Single-residue changes in a minibinder against ribosomal protein uS4

The target was the S4 RNA-binding domain of small ribosomal subunit protein uS4 from Frankia alni.

Target sequence: SRLDNVVYRGGFAPSRDAARQAVRHGHVQVNGRKVDIPSYRISENDIVEIAPKARELTPFIVARETA

Starting binder sequence: PKSIEELEREFLRNVRRILAFIEDEERRRRKVERARELFRRNRSEIERAYLEGPERLYPAPVIIDGRGFILAPPREGLARIYARILRTIAQQ

In silico complex, binder last:
Amino acid sequence: SRLDNVVYRGGFAPSRDAARQAVRHGHVQVNGRKVDIPSYRISENDIVEIAPKARELTPFIVARETA
Amino acid sequence: PKSIEELEREFLRNVRRILAFIEDEERRRRKVERARELFRRNRSEIERAYLEGPERLYPAPVIIDGRGFILAPPREGLARIYARILRTIAQQ
């Protein structure tokens, strides 16, 4: 579970490249600390925050509500 | 495997961590208590999802006061349920 994959698969970013760039540019925090490494591995109970300065989340985020 | 009580304790700890940015203590406390209620209402589904293994679901951020969060659950099968609870308390 790479950080960039979590950002992309969650629908925060519209493409894999955009997700990688968001991470590299410091727009993502893990457990309250900025992480700019796209390959950072996310563990259970980690909290990923998408910084307020990132682009608007609502128009580009697709939430999966069905299984 | 974790008990349902341990899962609840972990979930609520993570909810408090997510809501830590909310300065109004009473508002934060009400949201945590609502999350507890919703967890308990979904106990059977949570237990089944935890025991049956991961689902192929994409994680989804929850938007609270304009800030986006993704909680990595203890099992991927819980991602949808936990996100649903978090979205519900975000609307209140």
């Amino acid at each position: 579970s790479r950080l960039d994959n979590v950002v992309y698969r969650g629908g925060f970013a519209p493409s894999r490249d955009a997700a990688r760039q968001a991470v590299r540019h410091g727009h993502v925090q893990v457990n309250g600390r900025k992480v700019d490494i796209p390959s950072y591995r996310i563990s259970e109970n980690d909290i990923v925050e998408i910084a307020p300065k990132a682009r608007e989340l609502t128009p580009f985020i697709v939430a999966r509500e069905t299984a | 495997p974790k008990s349902i009580e341990e899962l609840e304790r972990e979930f609520l700890r993570n909810v408090r961590r997510i809501l830590a940015f909310i300065e109004d203590e009473e508002r934060r406390r009400r949201k945590v208590e609502r999350a507890r209620e919703l967890f308990r209402r979904n106990r059977s589904e949570i237990e089944r999802a935890y025991l049956e293994g991961p689902e192929r679901l994409y994680p989804a951020p929850v938007i609270i006061d304009g800030r986006g969060f993704i909680l990595a659950p203890p099992r991927e099968g819980l991602a949808r349920i936990y996100a649903r609870i978090l979205r519900t308390i975000a609307q209140q």

All structures and binding outcomes described here were predicted by computation, and none was measured.

Round 1 changed the binder from A to D at position 72, which was predicted to weaken binding greatly. A72, in the second strand, had formed backbone hydrogen bonds with target N45 and D46 and rested against D46. The variant could not be placed reliably on the target, perhaps because a larger, negative side chain fitted poorly beside that aspartate.

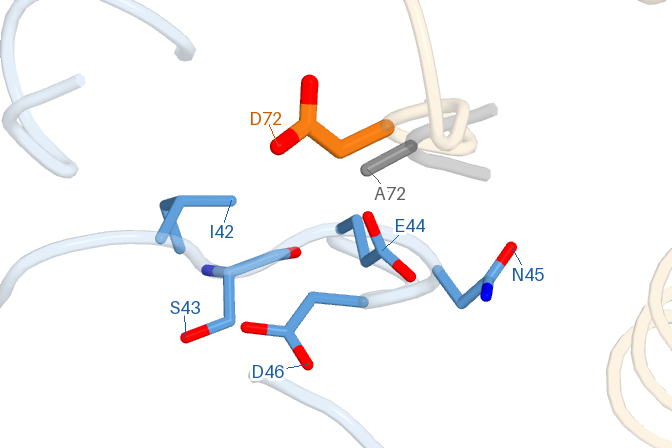
A to D at position 72 near target N45 and D46, with the old side chain gray, the new one orange and target residues blue. Each close-up shows one of several predicted models, with close polar atoms joined by dashes; the description keeps to bonds found in a majority of the models.

In round 2, L to E at position 71 made the modelled interaction much weaker. L71, in the same strand, had lain against target N45, whereas the glutamate variant had no dependable binding mode. A charged group was probably a poor substitute for the fit of leucine.

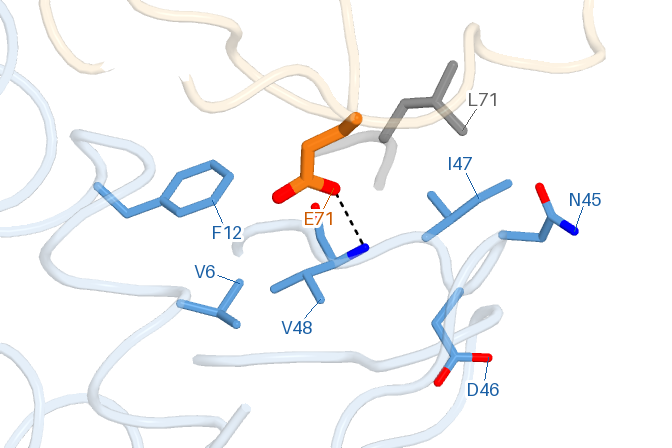
L to E at position 71, with target N45, D46 and I47.

Round 3 tried I to Q at position 18, in the first helix, and predicted affinity decreased sharply. I18 had made a hydrophobic contact with target I47, which polar glutamine was presumably unable to replace, and the model found no convincing arrangement of the complex. The starting design remained the incumbent, the best so far.

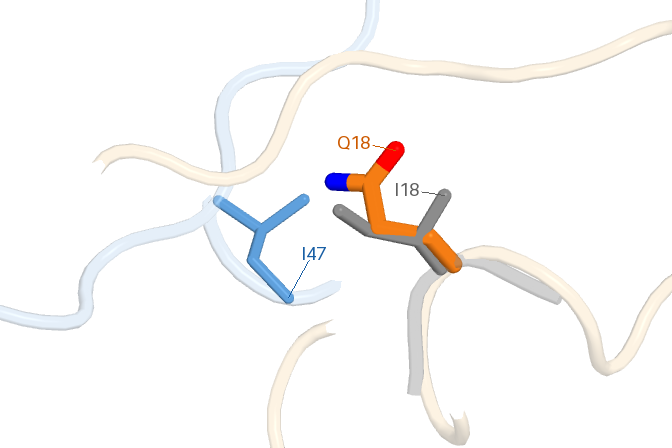
I to Q at position 18 beside target I47, with the variant overlaid on the earlier design's pose.

Round 4, P to A at position 74, was predicted to stabilize the complex greatly. The loop proline had only grazed target E44 and N45, while alanine settled against E44. Binder L57 also gained contact with target S43 and E44, and binder P59 with target G10, although binder A72 stopped packing against target D46. Removing the rigid ring may have let the neighboring loops seat more closely. This variant became the incumbent.

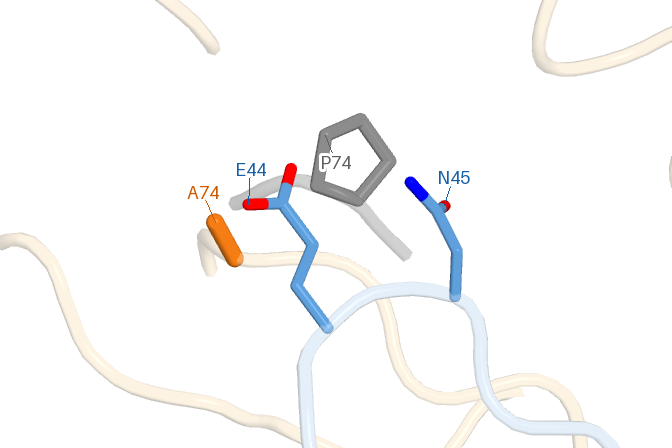
P to A at position 74, with target E44 and N45.

Round 5 made the change Y to E at position 58, in the first strand, and left predicted affinity essentially unchanged. Tyrosine had leaned on target R9, and glutamate formed a salt bridge with it instead. The two interactions appeared to be of similar value, and Y58 was retained.

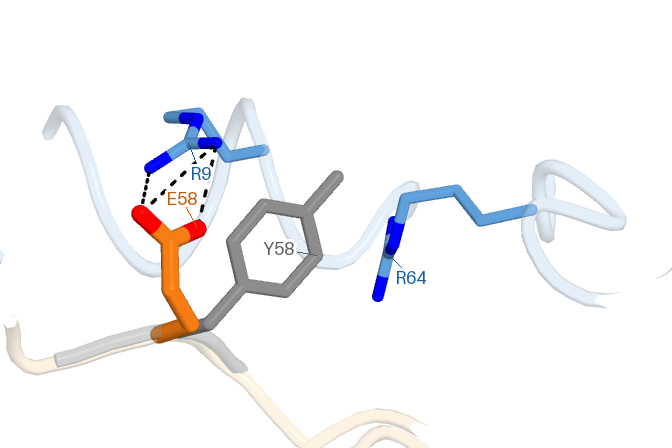
Y to E at position 58, with target R9 and R64.

With F to S at position 69 in round 6, the binder was far less likely to bind, by the model. The ring of F69, in the second strand, had covered target E49, but serine merely brushed target F12, V48 and E49. The small polar side chain probably buried too little surface.

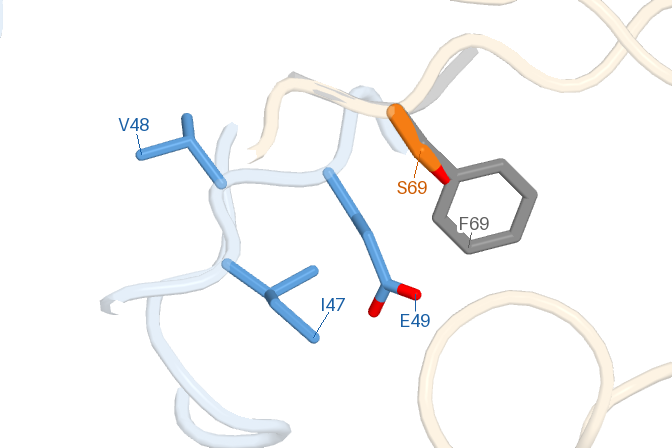
F to S at position 69, with target I47, V48 and E49.

Round 7 changed L to I at position 71 and was predicted to destabilize the complex severely. Leucine's contact with target N45 gave way to a marginal one with D46. Binder R17 also lost its hydrogen bond to the backbone of target N45, and binder I63 its contact with target F12. Together with the glutamate result, this suggested that the position needed leucine's shape, with hydrophobicity alone being insufficient.

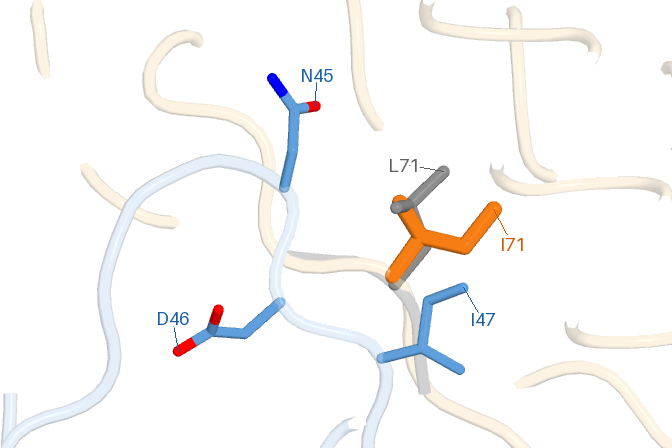
L to I at position 71, with target N45, D46 and I47.

In round 8, K to H at position 2 had no appreciable effect on predicted binding. The salt bridge from this N-terminal lysine to target E44 disappeared, histidine made no lasting contact, and binder R56 came near the like-charged target R9. The bridge apparently contributed little, and the incumbent stood.

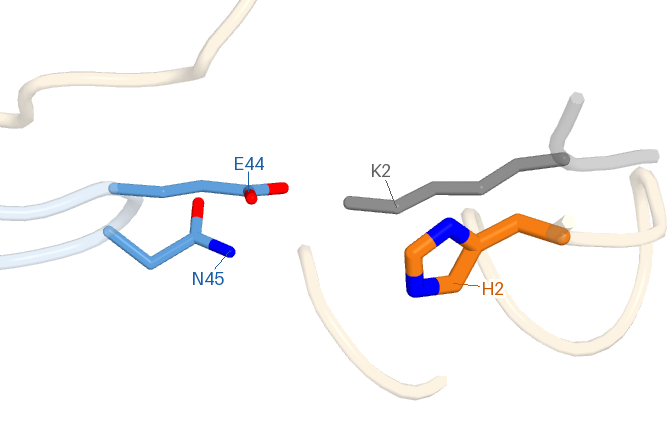
K to H at position 2, with target E44 and N45.

Round 9 introduced P to V at position 73, and predicted affinity increased. The proline, at the end of the second strand, had scarcely reached target E44, and valine had no persistent target contact. However, binder L57 gained contact with target S1, and binder A72 again packed against target D46. The benefit was therefore probably indirect, perhaps because valine suits a strand better than proline does. The new incumbent carried both V73 and A74.

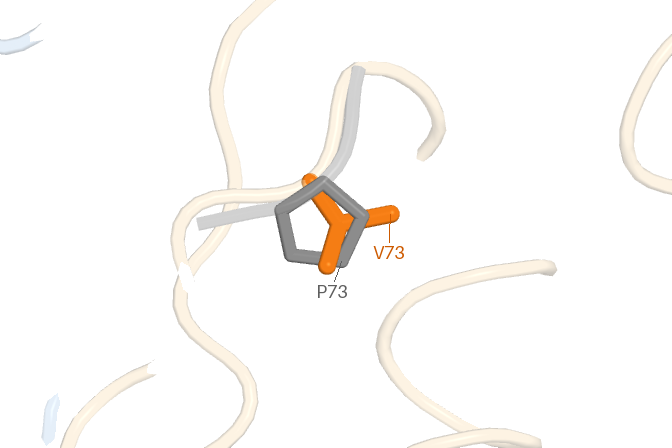
P to V at position 73, with no target residue near enough to be drawn.

Round 10, A to W at position 72, made the modelled interaction far weaker. Tryptophan kept the backbone hydrogen bonds to target N45 and D46 and reached target V6, G10, I42 and V48, while binder F69 and I70 gained contact with target I47 and G10, respectively. However, binder L57 lost target S1, and binder P59 lost target R9 and G10. The bulky ring may have pushed that segment away. As with aspartate, the result pointed to a site suited to a small residue.

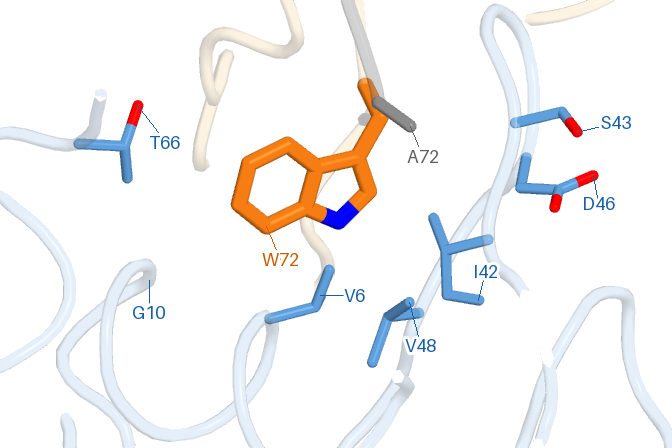
A to W at position 72, with target V6, G10, I42, D46 and V48.

In round 11, K to F at position 2 left the binder about as likely to bind, by the model. Like histidine, phenylalanine gave up the salt bridge to target E44 and found no stable contact in its place.

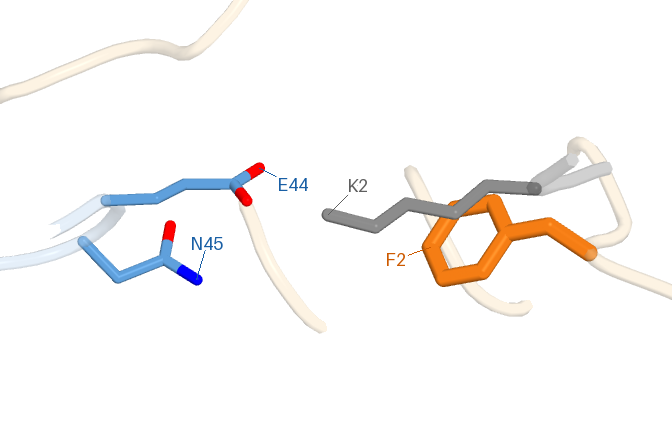
K to F at position 2, with target E44 and N45.

Round 12 changed R to A at position 67, in the second strand, with little effect on predicted affinity. The salt bridge to target E49 was lost, and alanine did not engage the target. Exposed charge pairs often add little because water competes for both partners, which may have applied here.

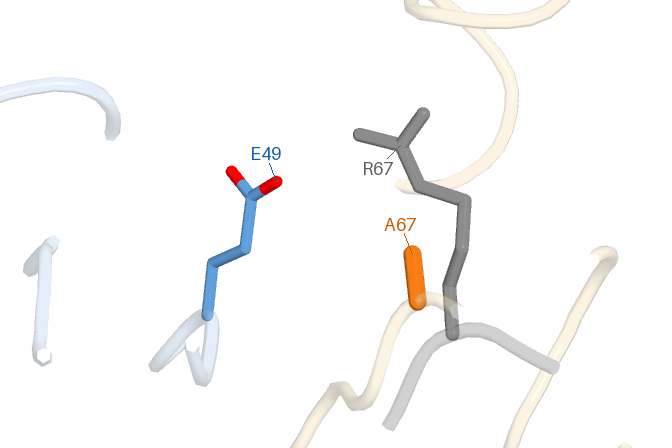
R to A at position 67, with target E49.

Round 13 tested E to D at position 10, in the first helix, and the modelled interaction held steady. E10 had touched and hydrogen-bonded to target N45 while lying near the negative target E44. The shorter aspartate kept none of these contacts, so relief from repulsion may have offset the lost bond.

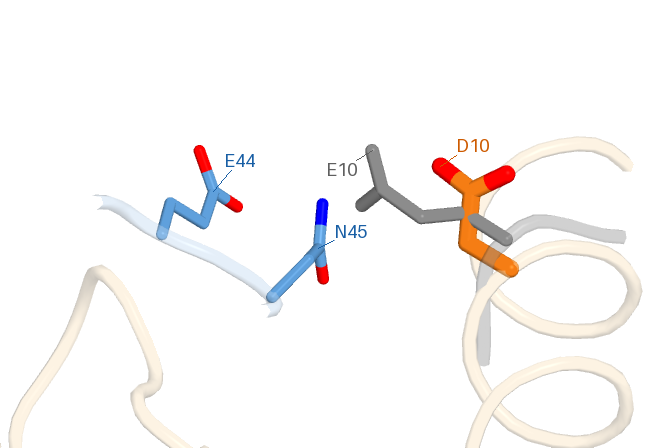
E to D at position 10, with target E44 and N45.

In round 14, R to V at position 17 was predicted neither to strengthen nor to weaken binding. This helix residue lost its hydrogen bonds to target N31 and the N45 backbone but still lay against target I47, which binder N14 now also touched. Covering I47 seemed to matter more than the polar bonds.

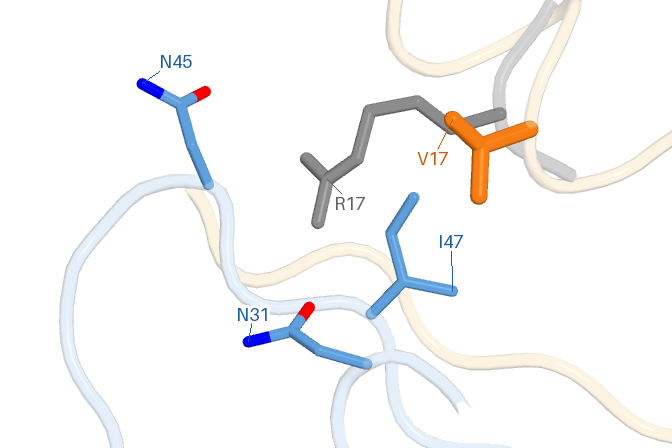
R to V at position 17, with target N31, N45 and I47.

Round 15, L to Q at position 57, left the predicted stability of the complex much as it was. The loop leucine had contacted target S1, I42, S43 and E44, and its backbone had hydrogen-bonded to target R9. Glutamine lost I42 and R9 but kept the rest and bonded to the E44 backbone, a plausible trade on this largely polar patch.

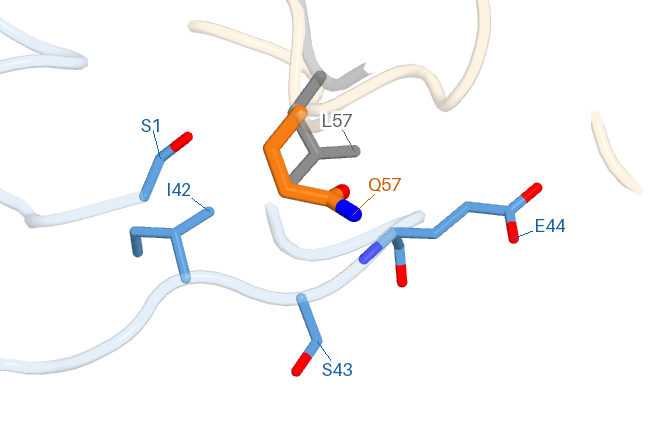
L to Q at position 57, with target S1, I42, S43 and E44.

With N to Q at position 14 in round 16, predicted affinity was about the same. Asparagine, in the first helix, had hydrogen-bonded to target N45. The longer glutamine bonded to the N45 backbone and lay against target N45 and I47, while binder R17 lost its own bond to that backbone. One donor had apparently replaced another, and the incumbent still stood.

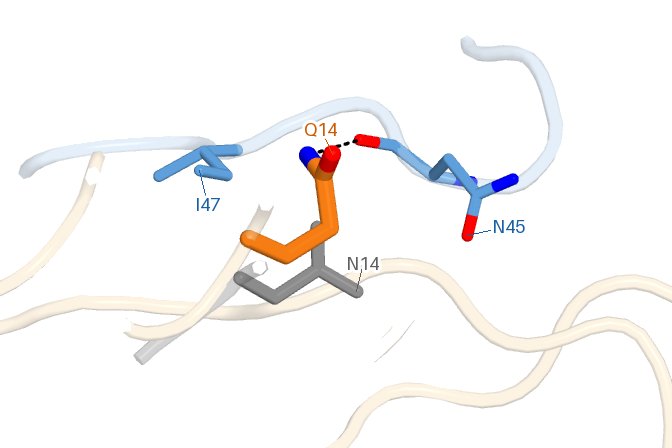
N to Q at position 14, with target N45 and I47.

Round 17 changed I to D at position 70, which was predicted to weaken binding drastically. I70, in the second strand, had nestled against target V6, F12 and V48 and paired its backbone with V48. Aspartate retained only F12, and the binder shifted on the target. Binder L57, P59 and A72 lost their packing against target S1, R9 and D46, respectively. The cost of putting a charge on a hydrophobic patch was the likely cause.

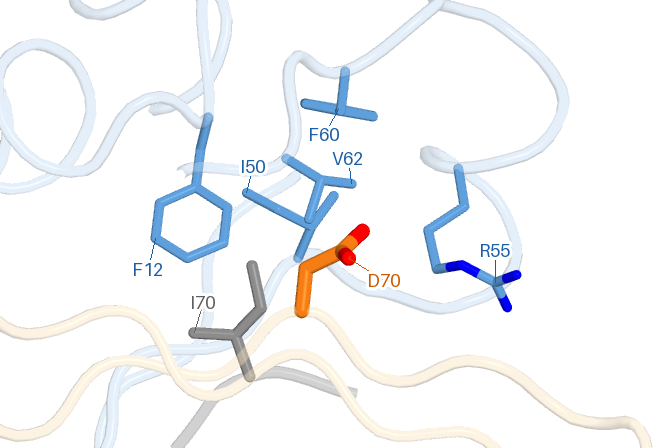
I to D at position 70 with target F12 and I50, showing the old binder overlaid on the new pose.

In round 18, R to Y at position 67 made the modelled interaction neither stronger nor weaker. Tyrosine only skimmed target E49, and, as with alanine, the salt bridge appeared dispensable.

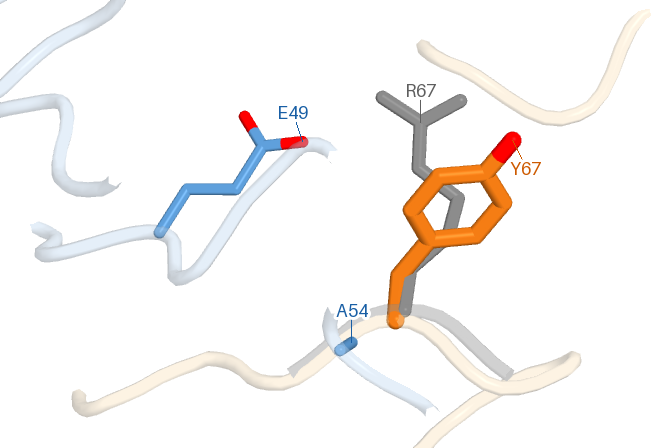
R to Y at position 67, with target E49 and A54.

Round 19 tried K to Y at position 2, and predicted affinity hardly moved. Tyrosine lost the salt bridge to target E44 and made no sustained contact, matching histidine and phenylalanine.

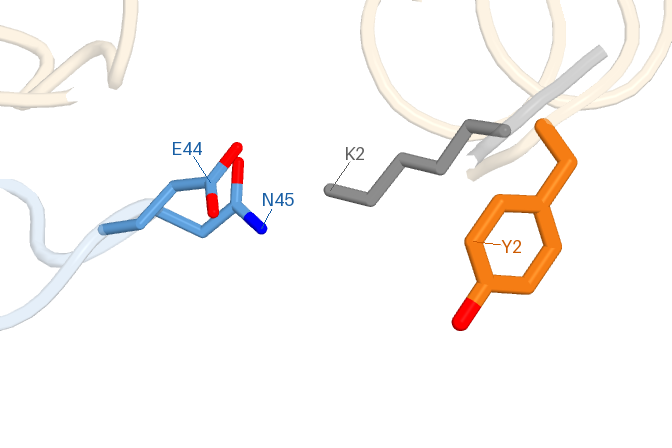
K to Y at position 2, with target E44 and N45.

The best design overall was the incumbent from round 9, carrying P to V at position 73 and P to A at position 74. Its interface was modelled with confidence, and it was predicted to bind much more strongly than the starting design.

Final binder sequence: PKSIEELEREFLRNVRRILAFIEDEERRRRKVERARELFRRNRSEIERAYLEGPERLYPAPVIIDGRGFILAVAREGLARIYARILRTIAQQ

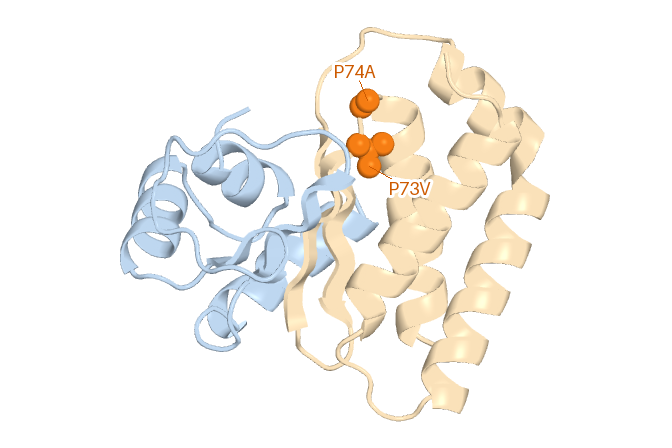
The whole final complex, with the target pale blue, the binder pale orange and the side chains that differ from the start as orange spheres.

For this target, the predictions favored a binder strand whose backbone, at G68, I70 and A72, paired with target N45, D46, V48 and I50. Along that strand they favored a large side chain such as F69 over target E49, a hydrophobic I70 against target V6, F12 and V48, leucine at 71 against target N45, and a small alanine at 72. Binder I18 supplied hydrophobic cover for target I47, and valine and alanine were preferred to proline at 73 and 74.

The changes to avoid, by the model, were acidic residues at binder positions 70 to 72, polar residues at 18 and 69, isoleucine at 71 and bulk at 72, even when it added contacts. Binder positions 2, 10, 14, 17, 57, 58 and 67 each tolerated the changes tried, which suggested that close side-chain fit mattered more than any one of their salt bridges or hydrogen bonds.